The target is an OsmC family protein from Bacillus methanolicus, possibly a single domain of it: MARIQLKASGITEQTTSKITTGTHTFNIDEPESQGGKNTGPNPLQTVLGALIGCENIIANMVAKEINFDLQGIIFSVKGELDSRL

The starting design is a minibinder of 71 residues: MSKTEKVKLKILIIVIIVTDHIEISKITGSKEALEEAKQYMNILKSMAEEAENEEEREAPEKALKILESLL

In silico complex, binder last:
């Protein structure tokens, strides 16, 4: 039984990380007010976005299984980071 | 919305909550998040036990099967 692996790679310049996953790319950065270049969401925002993605994918799988016509979902998620750590 | 469609919507909301807690548990190792996920899954079990018709009984059971595959 082969294990399935997921891979990501990245090239960076200053605060900007350009992430590659297969044929897709996206940036992770910081806003200028936090010393970044604002070329993409920050690391915490990216984690929150990934959670939204998981929730949406599973919700769509269940909706199909139970014959519910799911038109879409609006997510609103907040995170808090204590910068004194 | 019909009664059955409202039941299915409630199921989807619970699925979203459970998925969130399971994924947080995987990312952080939090056993508390896993316990929360299981508590919400018990609501789906109760919905199946209290269902008034076959479709409303089967829907939470189908959702549970998918969610259990994430564990």
């Amino acid at each position: 039984m082969a294990r399935i692996q997921l891979k990501a790679s990245g090239i960076t310049e200053q605060t900007t990380s350009k992430i590659t996953t297969g044929t897709h790319t996206f940036n992770i950065d910081e806003p200028e007010s936090q010393g970044g270049k604002n070329t993409g969401p920050n690391p915490l925002q990216t984690v929150l976005g990934a959670l939204i993605g998981c929730e949406n994918i599973i919700a769509n799988m269940v909706a199909k299984e139970i014959n519910f016509d799911l038109q879409g979902i609006i997510f609103s998620v907040k995170g808090e980071l204590d910068s004194r750590l | 919305m019909s009664k059955t469609e409202k039941v299915k919507l409630k199921i989807l909301i619970i699925v979203i909550i459970v998925t969130d807690h399971i994924e947080i548990s995987k990312i952080t190792g939090s056993k508390e998040a896993l316990e929360e996920a299981k508590q919400y899954m018990n609501i789906l079990k109760s919905m199946a036990e209290e269902a008034e018709n076959e479709e409303e009984r089967e829907a939470p059971e189908k959702a549970l099967k998918i969610l259990e595959s994430l564990l």

The site is a largely hydrophobic helical surface running from target V47 to I66, with adjoining loop residues such as F68. Two glutamates, E55 and E65, interrupt its nonpolar character. The binder lays helix 1 along this surface, while helix 3 covers the stretch from target I58 to I66. All structures here, and the effect of every change, are computed rather than measured.

The first round makes the change V15→I, and the modelled interface deteriorates sharply. V15, in binder helix 1, rests against target I58 and V62. Isoleucine keeps both partners, but binder I16 loses its contact with target A59, and binder T19 its contact with target E55. The extra carbon probably has too little room and nudges the helix away from the surface.

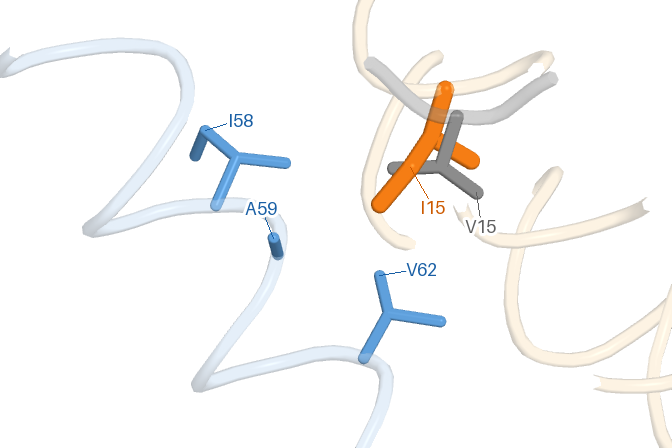
V15→I beside target I58, A59 and V62, with the old side chain in gray, the new one in orange and target residues in blue. Here and below, any dashes link polar atoms that lie close in one sampled model; the text counts only contacts that most of the models share.

V15→L, at the same position, is computed to be strongly unfavorable. Valine's contacts with target I58 and V62 give way to a complex that cannot be placed reliably. Leucine is suitably hydrophobic but branches farther from the backbone, which suggests a problem of shape.

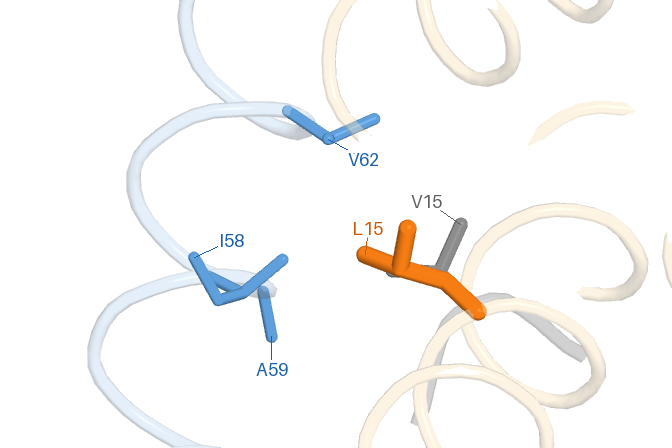
V15→L with target I58, A59 and V62.

With E5→Q, the modelled interface is essentially unchanged. Near the start of binder helix 1, glutamate and glutamine both merely graze target F68, so the charge appears to matter little. The starting design remains the running best.

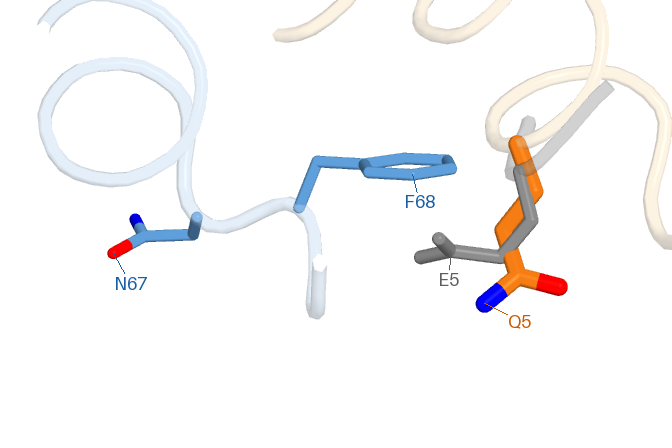
E5→Q near target N67 and F68.

The next round tries I24→W, which is expected to enhance affinity. Isoleucine, farther along binder helix 1, scarcely reaches target L51, whereas tryptophan settles against it. The broad indole ring plausibly spans the gap and buries more nonpolar surface. W24 is carried forward in the running best.

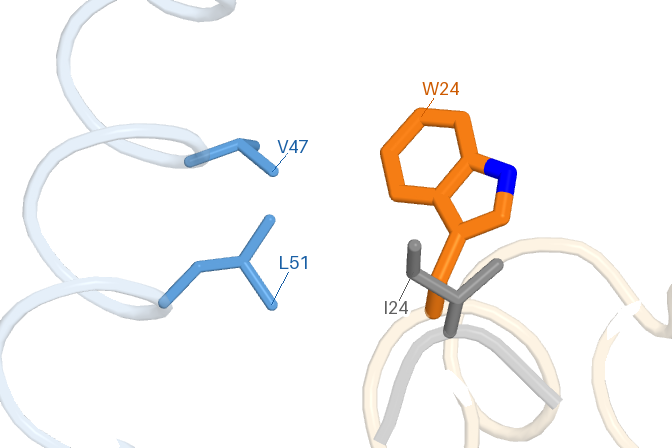
I24→W with target V47 and L51.

E5→W is computed to be unfavorable. Tryptophan only brushes target F68, as glutamate does, so the ring finds no real seat. Elsewhere, binder K62 gains a hydrogen bond to the backbone of target E65. These contacts do not explain the setback.

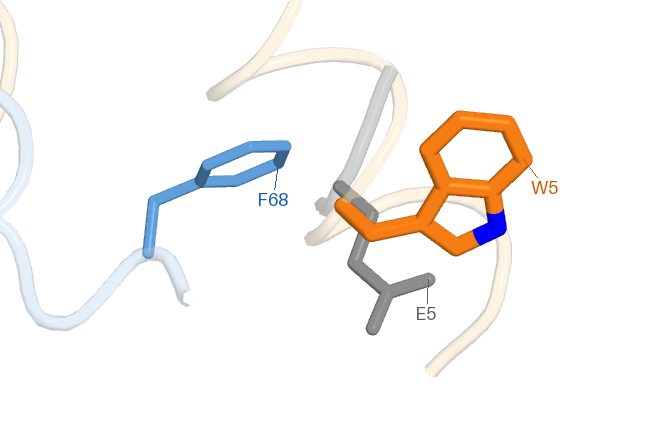
E5→W near target F68.

L71→I makes no appreciable difference to the modelled interface. Neither side chain holds a steady contact with the target from this position at the binder's C-terminus, and the running best keeps leucine.

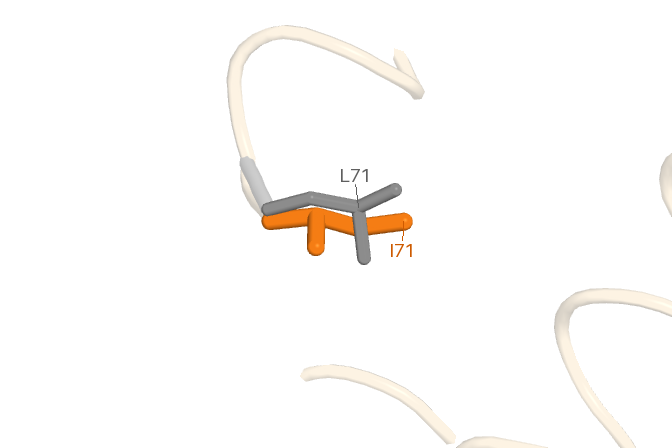
L71→I, with no target residue close enough to be drawn.

When the binder takes the change I66→Y, the modelled interface deteriorates. Both residues lie against target M61, V62 and E65 from helix 3, and the tyrosine variant adds the hydrogen bond from binder K62 to the target E65 backbone. With no partner lost, the cause is uncertain, though a rigid phenol may fit this patch less well than a compact aliphatic group.

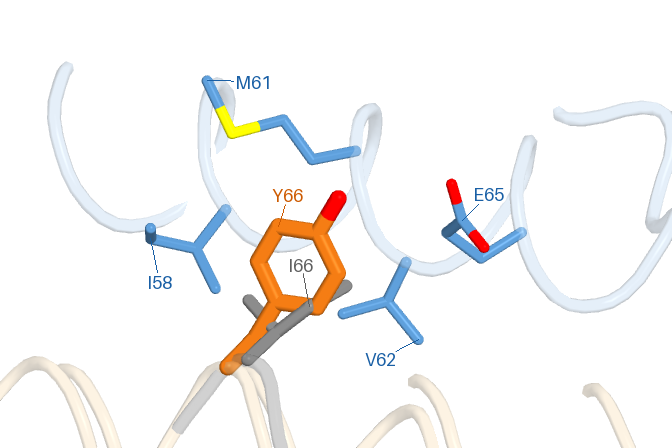
Binder I66→Y with target I58, M61, V62 and E65.

The binder change A63→H is expected to reduce affinity greatly. Alanine, in helix 3, sets its methyl group against target V62; with histidine, no dependable binding arrangement emerges. The chains probably approach too closely here to admit a polar ring.

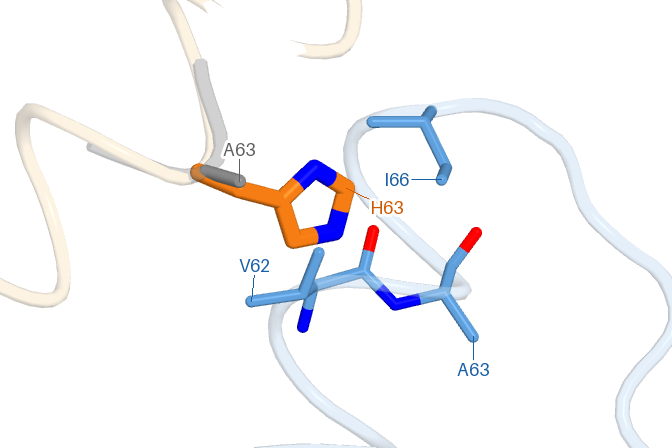
Binder A63→H, laid onto the earlier design's pose, with target V62, A63 and I66.

Back in helix 1, V15→Y proves highly unfavorable in the calculation. The binder's placement becomes uncertain, so no new contacts can be assigned. A space beside target I58 and V62 that seems tight for isoleucine is unlikely to hold tyrosine.

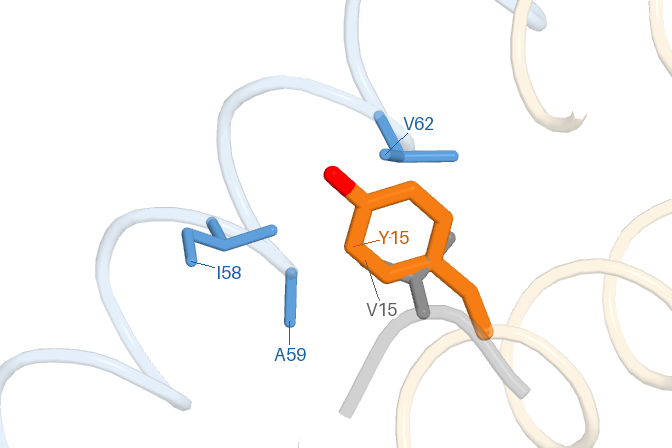
V15→Y with target I58, A59 and V62.

After K8→T, the modelled interface deteriorates severely. Lysine, in binder helix 1, has two roles: its long chain lies on target I66 and F68, and it donates a hydrogen bond to the backbone of that I66. Threonine retains only the F68 contact, and neighbouring binder L9 loses its own hold on F68. The shorter side chain apparently cannot secure this end of the helix.

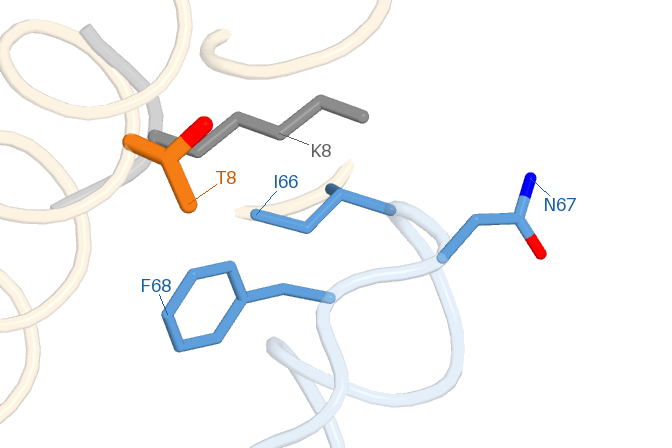
K8→T with target I66, N67 and F68.

W24→L is expected to reduce affinity. Where tryptophan sits firmly on target L51, leucine makes only glancing contact, like the original isoleucine. Hydrophobicity without sufficient reach seems inadequate here, and W24 stays.

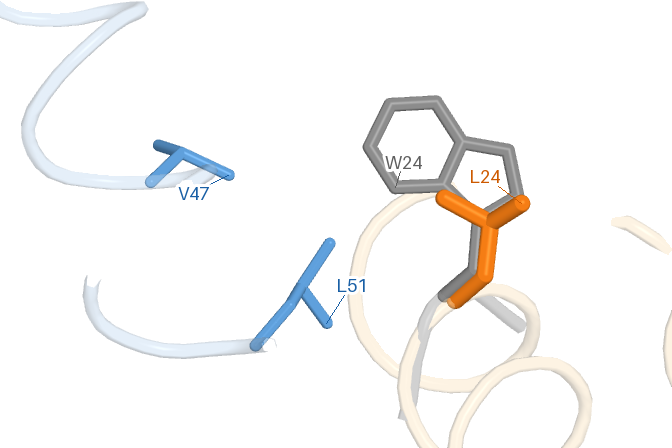
W24→L with target V47 and L51.

The binder change A63→F causes a large deterioration in the modelled interface. The starting point is again alanine's contact with target V62, and again the variant has no trustworthy placement. Since a nonpolar ring fares as poorly as a polar one, bulk is the likely obstacle.

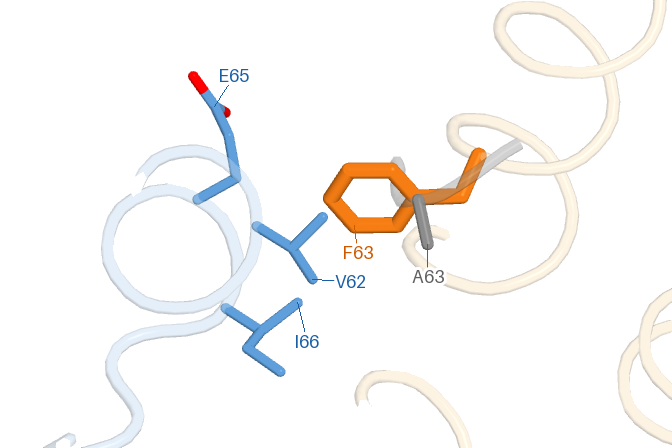
Binder A63→F with target V62, E65 and I66.

For V15→M, the prediction is a steep fall in affinity. Methionine is unbranched and flexible, yet replacing valine's contacts with target I58 and V62 leaves the complex poorly defined. All four substitutes are larger than valine, consistent with a strict size limit.

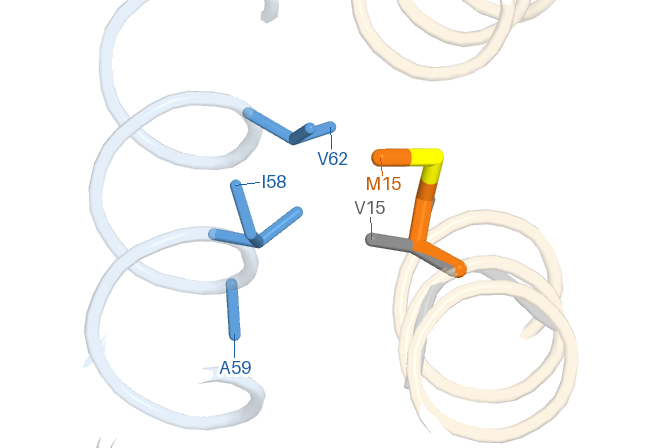
V15→M with target I58, A59 and V62.

K8→V is computed to be markedly unfavorable. Valine still touches target I66 and F68, and binder I16 gains a contact with target F75, but the backbone hydrogen bond disappears, as does binder L9's contact with F68. Threonine shares both losses, suggesting that lysine's reach and donor group matter. Both substitutes are also β-branched and less suited to a helix, which may contribute.

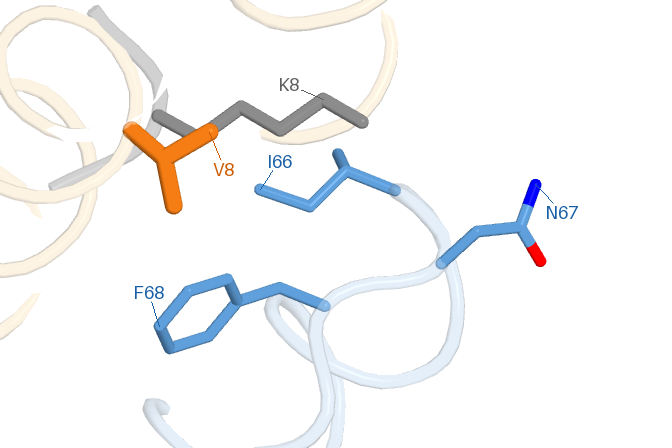
K8→V with target I66, N67 and F68.

With D20→T, the modelled interface deteriorates. Aspartate, in binder helix 1, lies against target E55, bringing two negative charges together. Threonine keeps the contact, removes the like charge and forms a hydrogen bond to E55. That apparently helpful chemistry leaves the outcome unexplained.

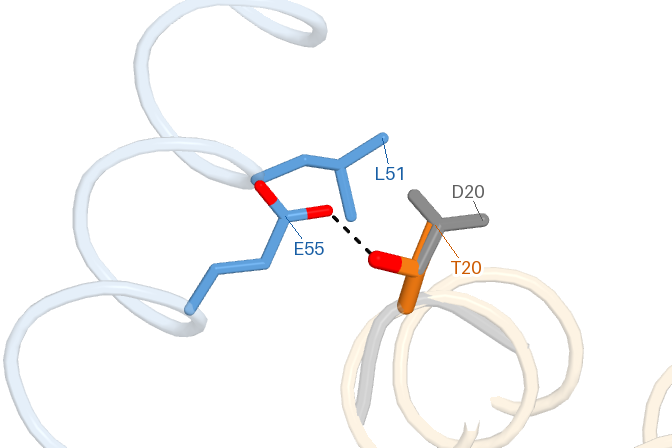
D20→T with target L51 and E55.

D20→H improves the modelled interface. Histidine also replaces the charge repulsion with a hydrogen bond while staying against target E55. Because threonine does the same, those features alone cannot account for the gain; the longer, flat imidazole may meet the carboxylate at a better angle or cover more surface. H20 joins the running best.

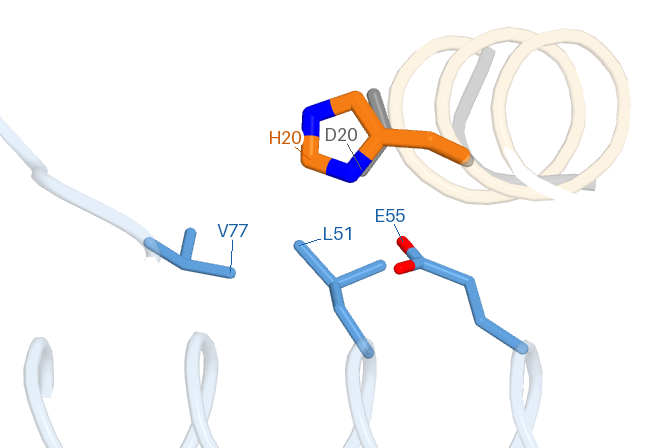
D20→H with target L51, E55 and V77.

The best design overall carries I24→W and D20→H. Its interface is predicted with confidence and is computed to be far more favorable than that of the start.

Its sequence is: MSKTEKVKLKILIIVIIVTHHIEWSKITGSKEALEEAKQYMNILKSMAEEAENEEEREAPEKALKILESLL

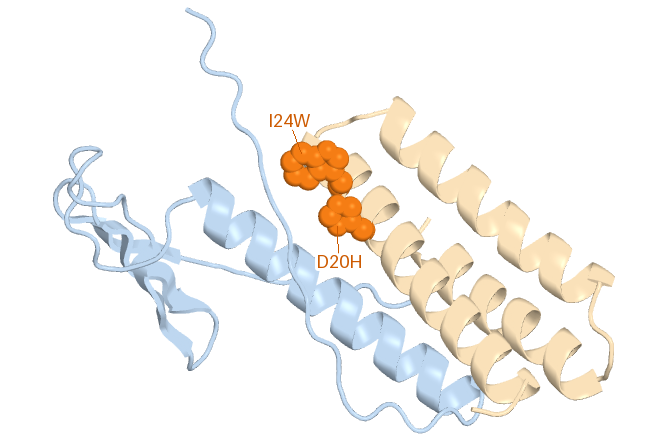
The whole final complex, with the target in pale blue, the binder in pale orange and the side chains that differ from the start as orange spheres.

The predictions favor a binder that fits closely over the middle of this site and reaches out at its ends. At one end, binder position 8 is best served by lysine, which spans target I66 and F68 and bonds to the backbone. At the other, position 24 benefits from a large aromatic side chain on target L51, and position 20 from histidine facing target E55. Between them, binder L12, I16, T19 and L70 supply much of the packing, although their preferences are untested.

Around target I58 and V62, the predictions favor compact nonpolar side chains: valine at binder position 15, alanine at 63 and isoleucine at 66. The changes to avoid are added bulk at these positions, short branched residues at 8, and tryptophan at 5. Conservative swaps at the peripheral positions 5 and 71 offer nothing, and an extra hydrogen bond does not by itself bring higher predicted affinity.